# Designing an antibody against the hnRNP M RRM domain

The target is an RRM domain of human heterogeneous nuclear ribonucleoprotein M.

Target sequence: STVFVANLDYKVGWKKLKEVFSMAGVVVRADILEDKDGKSRGIGTVTFEQSIEAVQAISMFNGQLLFDRPMHVKMDER

Starting antibody Fv, with heavy chain (HC) and light chain (LC) each numbered sequentially: VH: QVQLVQSGAEVKKPGASVKVSCKASGYTFTLVFINWVRQAPGQGLEWMGEIIWQLGFAYYDEKFQGRVTMTRDTSISTAYMELSRLRSDDTAVYYCARSDLDDEEGRTYWGQGTTVTVSS VL: DIQMTQSPSFLSASVGDRVTITCRASQSVSKLLAWYQQKPEKAPKRLIYKASSLLSGVPSRFSGSGSGTEFTLTISSLQPEDFATYYCQQLKGRPETFGQGTKLEIK

Here is the predicted structure of the unmutated complex.
């Protein structure tokens, strides 16, 4: 029930990520990933209550602009 | 323990394409980044791009403007870099380099390099 | 793009010398800077990350310092195996550019 979101502008924090993805469902958690150096890689995760909401988020947001950058949204299949 | 083994040397004519492979061993529970770096004879290191292993999403230096594609095949643990419309100034050693998101020591792992020669 | 400029481009030194190589960034990279050693016909080896943190297995004679736009790599007592080319790399932004390199030769 979690999606990865890539190609994020560095201005996108977890709050903005949660705000945007709430249009697809109930967001339990949104995170911006950093490496051990504290470097942002422009990648986040969004966890929904239901897996169908994650599928919907991919359909709604993959390729859509956020701060003029097209998001790459893919299911977390780890 | 982590090893990156690259495909062998290539000789190409201008206008052709080359696809270099980089087979990784070992796994992690965190994101893995495969970088591609090249080095022309007698010159310095040049960053080309990176692919996020788990996502298949890649970032490229715009210097290569539509000529480079980075992919991976998770079933055989192999990353690829393809460079098209080759020119003589693409002659270089091409390296893959791996870094892991949560590596506390800042370690990187490098392949042995693949020599690509572009000549008429 | 962030440009990285190393100095000197060439350095001749004797075993036992202290050597210092500098790297300047065209804009701040904070501490997101790595140093590499490369010997002929070999892949680069990372020595230092985050400007000053030595990787495991790197001899203590290597040290790094700096933040922002100016960084140094120091070898406190040069050994025969240290003759190589050294590169800095900024890790702040894409493309993650390298300096042009410093070739360290035996005198």
């Amino acid at each position: 029930s979690t999606v990865f979101v890539a190609n994020l502008d560095y201005k996108v924090g977890w709050k903005k990520l949660k705000e945007v993805f709430s249009m697809a469902g109930v967001v339990v958690r949104a995170d911006i990933l950093e490496d051990k150096d504290g470097k942002s890689r422009g990648i986040g995760t969004v966890t929904f209550e239901q897996s169908i909401e994650a599928v919907q988020a991919i359909s709604m947001f993959n390729g859509q602009l956020l701060f003029d950058r097209p998001m790459h949204v893919k299911m977390d299949e780890r | 323990q982590v090893q990156l083994v690259q495909s062998g040397a290539e000789v190409k004519k201008p206008g052709a394409s080359v696809k270099v492979s980089c087979k990784a061993s070992g796994y992690t529970f965190t994101l893995v980044f495969i970088n591609w770096v090249r080095q022309a004879p007698g010159q310095g290191l040049e960053w080309m791009g990176e692919i996020i292993w788990q996502l298949g999403f890649a970032y490229y230096d715009e210097k290569f403007q539509g000529r480079v594609t980075m992919t991976r095949d998770t079933s055989i643990s192999t990353a690829y870099m393809e460079l098209s419309r080759l020119r003589s100034d693409d002659t270089a050693v091409y390296y893959c380099a791996r870094s892991d998101l949560d590596d506390e020591e800042g370690r990187t792992y490098w392949g042995q390099g693949t020599t690509v020669t572009v000549s008429s | 793009d962030i440009q990285m400029t190393q100095s000197p481009s060439f350095l001749s030194a004797s075993v036992g010398d202290r050597v210092t190589i500098t790297c300047r960034a065209s804009q701040s990279v904070s501490k997101l800077l790595a140093w590499y050693q490369q010997k002929p016909e070999k892949a680069p080896k990372r020595l230092i990350y985050k400007a000053s943190s030595l990787l495991s297995g790197v001899p203590s004679r290597f040290s790094g310092s700096g933040s922002g736009t100016e960084f140094t790599l120091t070898i406190s007592s040069l050994q025969p195996e240290d003759f190589a080319t050294y590169y800095c790399q900024q890790l702040k932004g894409r493309p993650e550019t390298f300096g042009q390199g410093t070739k360290l030769e035996i005198k």

Every structure and outcome here reflects a computational model's view of the interface rather than a laboratory measurement.

## CDR-H2 and the light chain loops

Round 1: Is HC L55->Y, in CDR-H2, bad news for binding?

Prediction: Yes, binding suffers badly. Leucine rests against target F4 and makes a backbone hydrogen bond to target K74. With tyrosine, the complex cannot be modelled reliably, perhaps because the ring is too bulky here.

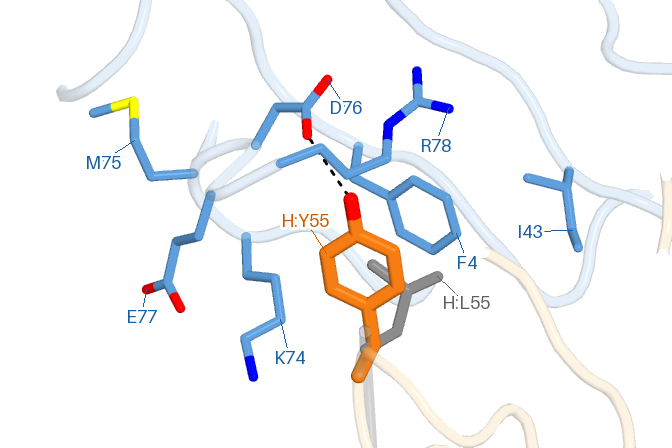
HC L55->Y, with the old side chain gray, the new one orange, and target residues including F4 and K74 blue. These views use one predicted model apiece and draw its polar contacts as dashes; some don't hold up in repeat predictions, and the text doesn't count them.

Round 2: If HC L55->Q were made, would binding suffer?

Prediction: No, it holds about steady. Glutamine still touches target F4, reaches A6 and hydrogen bonds to H72. However, HC Y59 lets go of target N7, so gains and losses may cancel. Leucine stays.

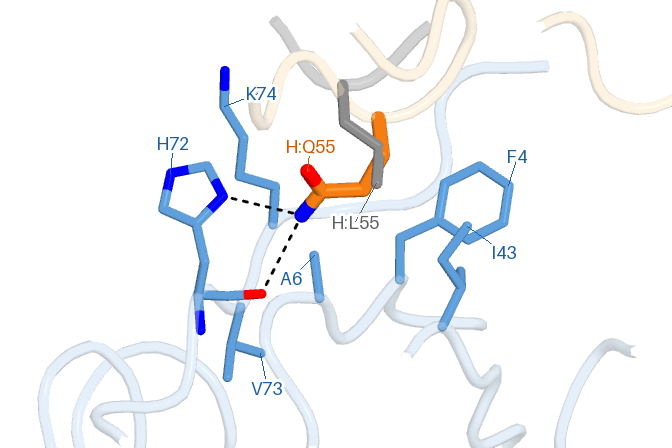
HC L55->Q beside target F4, A6, H72 and K74.

Round 3: Would LC L32->I, in CDR-L1, make a stronger or weaker candidate?

Prediction: Neither; it seems equivalent. Leucine touches target D37 and K39, while isoleucine keeps only K39. New contacts elsewhere, including HC L101 against target L33, may compensate. The running best is unchanged.

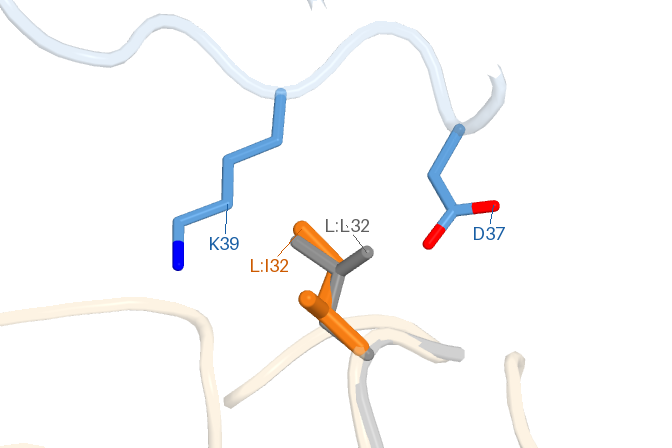
LC L32->I with target D37 and K39.

Round 4: Does HC L55->I + LC E96->Y improve recognition of the target?

Prediction: Yes, slightly, and the pair enters the running best. HC I55 lies against target F4, A6 and H72, without the backbone bond to K74. In CDR-L3, LC Y96 gives up glutamate's salt bridge to target K39 and only grazes K39 and R41. Isoleucine may fit the strands better, but neither mutation can be credited alone.

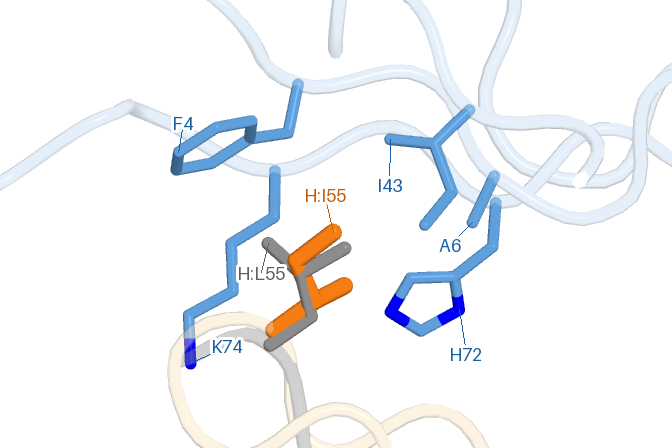
HC L55->I among target F4, A6, H72 and K74.

## Heavy chain contacts with the target's strands

Round 5: What happens to binding with HC L31->F + HC F57->T?

Prediction: It likely falls sharply. HC L31, in CDR-H1, nestles against target F4, L33 and I43, while HC F57, in CDR-H2, covers target A6, N7 and H72. The variant yields no trustworthy bound arrangement. Crowding at the first site or lost coverage at the second could be responsible.

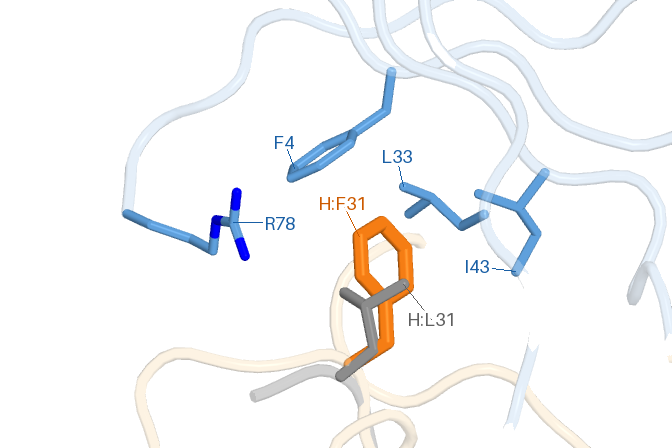
HC L31->F near target F4, L33, I43 and R78.

Round 6: How should HC L31->Y alone compare with the running best?

Prediction: Binding is likely much impaired. Leucine's hydrophobic contacts again give way to an uncertain placement of the antibody. Both variants with a ring here fare poorly, suggesting that this patch has room only for something smaller. HC L31 stays.

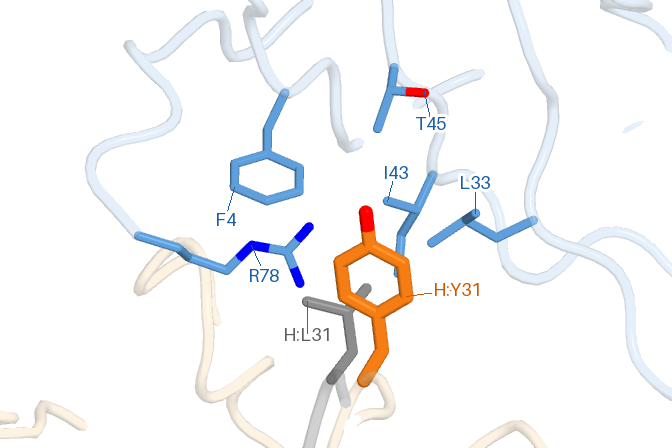
HC L31->Y with target F4, L33, I43 and T45.

## Around the target's charged loop

Round 7: Is HC E104->S, in CDR-H3, bad news for binding?

Prediction: No, it is neutral news. Glutamate leans against target K36, whereas serine makes a backbone hydrogen bond to it. The running best already lacks the original salt bridge here, which may explain why the charge is dispensable. The mutation is not kept.

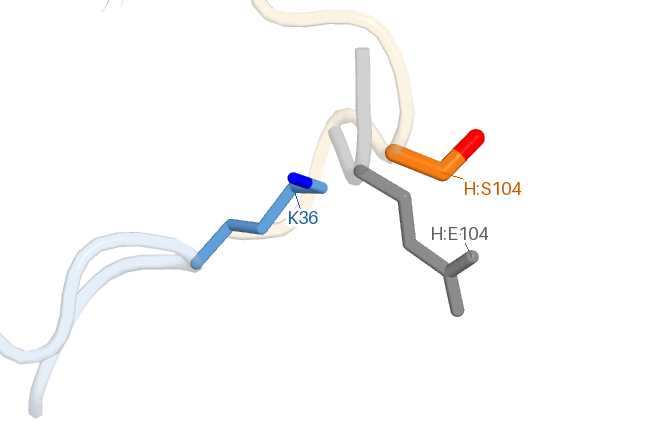
HC E104->S next to target K36.

Round 8: If LC L32->Y were made, would binding suffer?

Prediction: No, it improves, and tyrosine joins the running best. It preserves leucine's contacts with target D37 and K39 and adds a hydrogen bond to the D37 backbone. LC Y49 also gains a hydrogen bond to target D37. A ring with a polar tip plausibly suits this charged loop better than leucine or isoleucine.

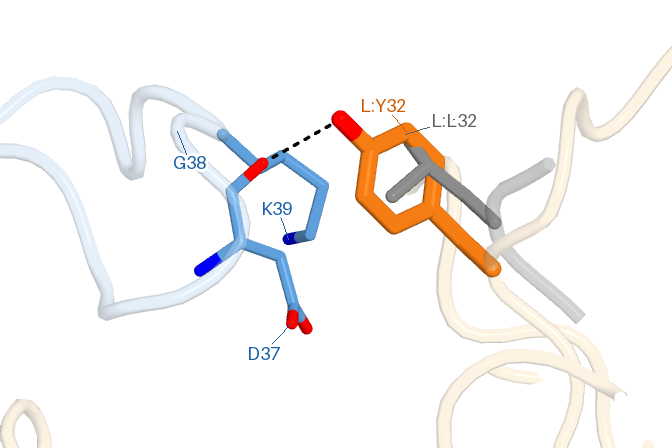
LC L32->Y alongside target D37, G38 and K39.

## Near the target's arginines

Round 9: Would HC Q54->D, in CDR-H2, make a stronger or weaker candidate?

Prediction: Weaker, it seems. Glutamine lies against target R78, but the shorter aspartate only brushes F4 and R78, forming no salt bridge. HC F57 and Y59 also lose contacts with target N7. Reach may matter more than opposite charge here, and glutamine stays.

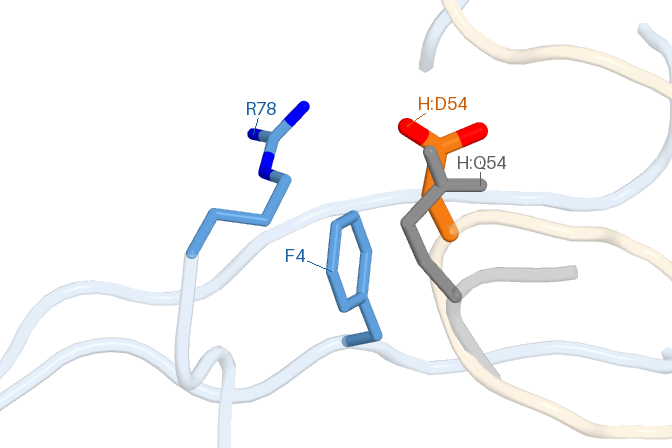
HC Q54->D with target F4 and R78.

Round 10: Does LC R94->E, in CDR-L3, improve recognition?

Prediction: No, recognition is essentially unaffected. Arginine hydrogen bonds to the backbone of target R41 but brings positive charges close together. Glutamate makes no lasting target contact, so relief from repulsion may offset the lost bond. Arginine remains.

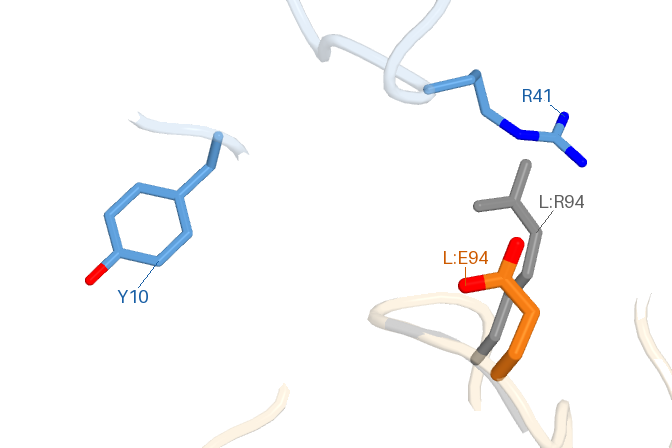
LC R94->E near target Y10 and R41.

Round 11: What happens to binding with LC K92->D + LC R94->N, both in CDR-L3?

Prediction: It likely stays put. Where LC K92 only skims target K39, aspartate forms a salt bridge and a backbone hydrogen bond. Meanwhile, LC N94 loses arginine's hold on target R41, and LC L91 loses its backbone bond to target K39. These changes may balance, and the pair is not carried forward.

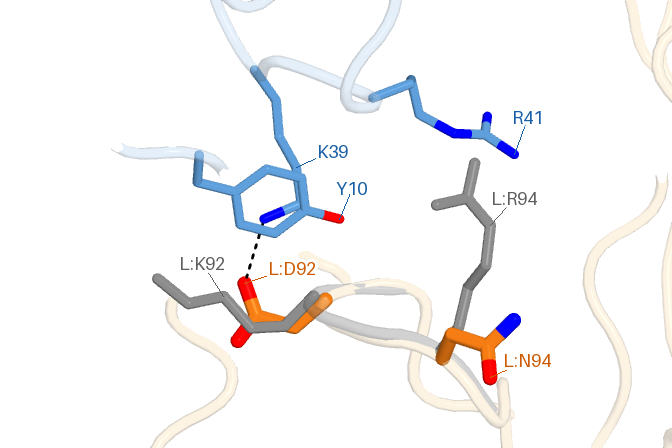
LC K92->D + LC R94->N with target Y10, K39 and R41.

Round 12: How should HC E50->T, in CDR-H2, compare with the running best?

Prediction: Binding is likely severely impaired. Glutamate forms a salt bridge with target R41, which short, neutral threonine cannot replace. No dependable complex emerges, suggesting that this charge pair anchors the interface. Glutamate stays.

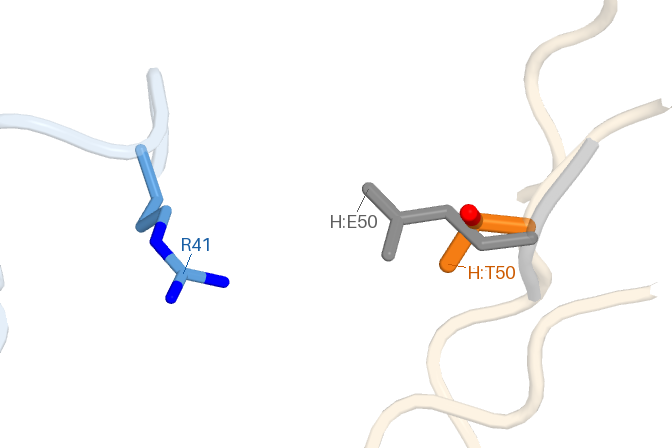
HC E50->T beside target R41.

## Back to CDR-H2 and CDR-L3

Round 13: Is HC I55->Q bad news for binding?

Prediction: Yes, binding suffers. Isoleucine contacts target F4, A6 and K74. Glutamine gives up A6 while gaining hydrogen bonds to K74 and D76. Elsewhere, HC L31 loses target I43, and HC F57 and Y59 lose contacts with target N7.

Glutamine matches leucine in round 2 but trails isoleucine in this background. Isoleucine, which stays, may better support the neighbouring contacts.

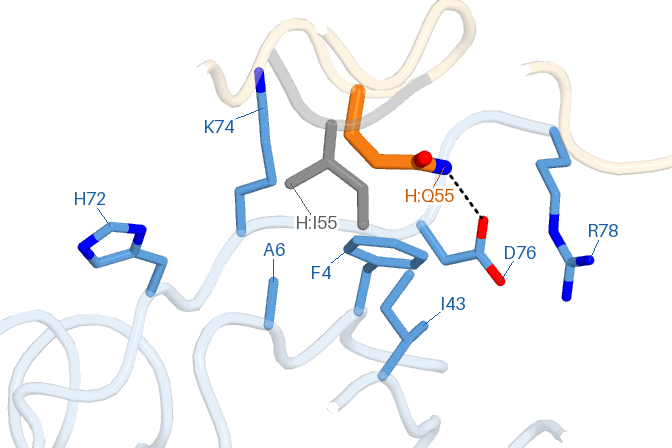
HC I55->Q among target F4, A6, K74 and D76.

Round 14: If LC K92->D were made alone, would binding suffer?

Prediction: No, it improves slightly, and the mutation enters the running best. Lysine's glancing contact again becomes a salt bridge and backbone hydrogen bond with target K39, while LC L91 loses its own bond there. Charge complementarity is the likely benefit, which LC R94->N may mask in round 11.

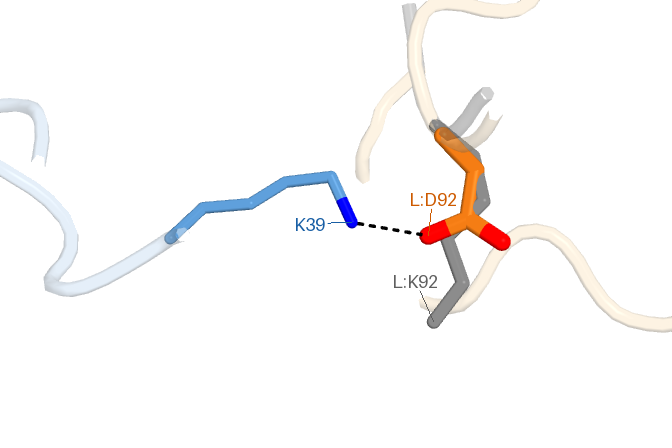
LC K92->D next to target K39.

Round 15: Would LC G93->K, in CDR-L3, make a stronger or weaker candidate?

Prediction: Weaker, it seems, so glycine stays. Neither residue holds a persistent target contact, although HC F29 loses its backbone hydrogen bond to target R78. Local contacts do not explain the result; the loop may need glycine's flexibility.

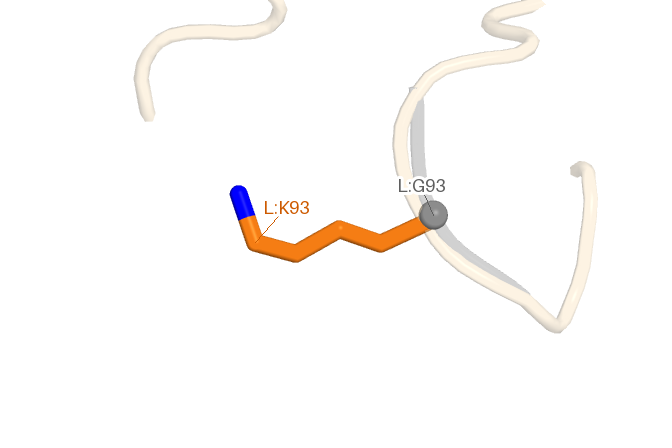
LC G93->K, with no target residue near enough to be drawn.

## The whole interface

The overall best carries HC L55->I + LC L32->Y + LC K92->D + LC E96->Y. It is predicted to bind far better than the starting design, with moderate confidence in the modelled interface.

Final sequences: VH: QVQLVQSGAEVKKPGASVKVSCKASGYTFTLVFINWVRQAPGQGLEWMGEIIWQIGFAYYDEKFQGRVTMTRDTSISTAYMELSRLRSDDTAVYYCARSDLDDEEGRTYWGQGTTVTVSS VL: DIQMTQSPSFLSASVGDRVTITCRASQSVSKYLAWYQQKPEKAPKRLIYKASSLLSGVPSRFSGSGSGTEFTLTISSLQPEDFATYYCQQLDGRPYTFGQGTKLEIK

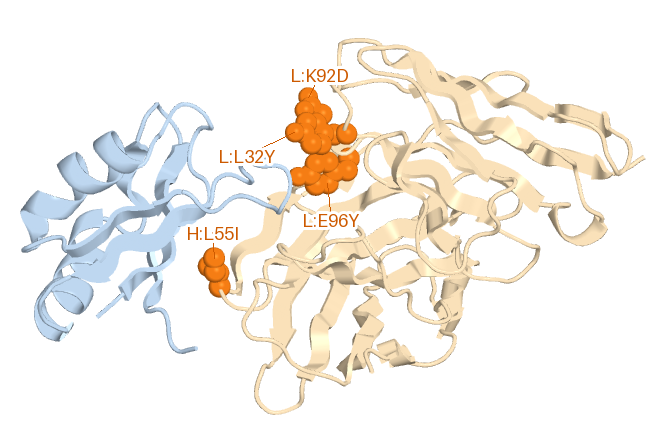
The final complex, with the target pale blue, the antibody pale orange, and side chains that differ from the start as orange spheres.

Over the target's strands, the predictions favor medium-sized hydrophobic side chains: HC L31 against target F4, I43 and nearby L33, and HC I55 against target F4 and A6. Around them, HC F33 and I52 cover target I43, and HC F57 and Y59 meet target N7, though their individual importance is untested.

Along the target's charged loop, the predictions favor acidic partners: HC E50 for target R41 and, more modestly, LC D92 for target K39. They also favor tyrosine at LC 32, which still touches target K39 in the final model, although its hydrogen bond to D37 does not persist. HC 104 and LC 94 appear more tolerant.

The predictions argue against aromatic rings at HC 31 or 55, removing the acid at HC 50, shortening HC Q54 to aspartate, and putting lysine in place of LC G93. Extra hydrogen bonds are not expected to help when they come at the cost of neighbouring contacts.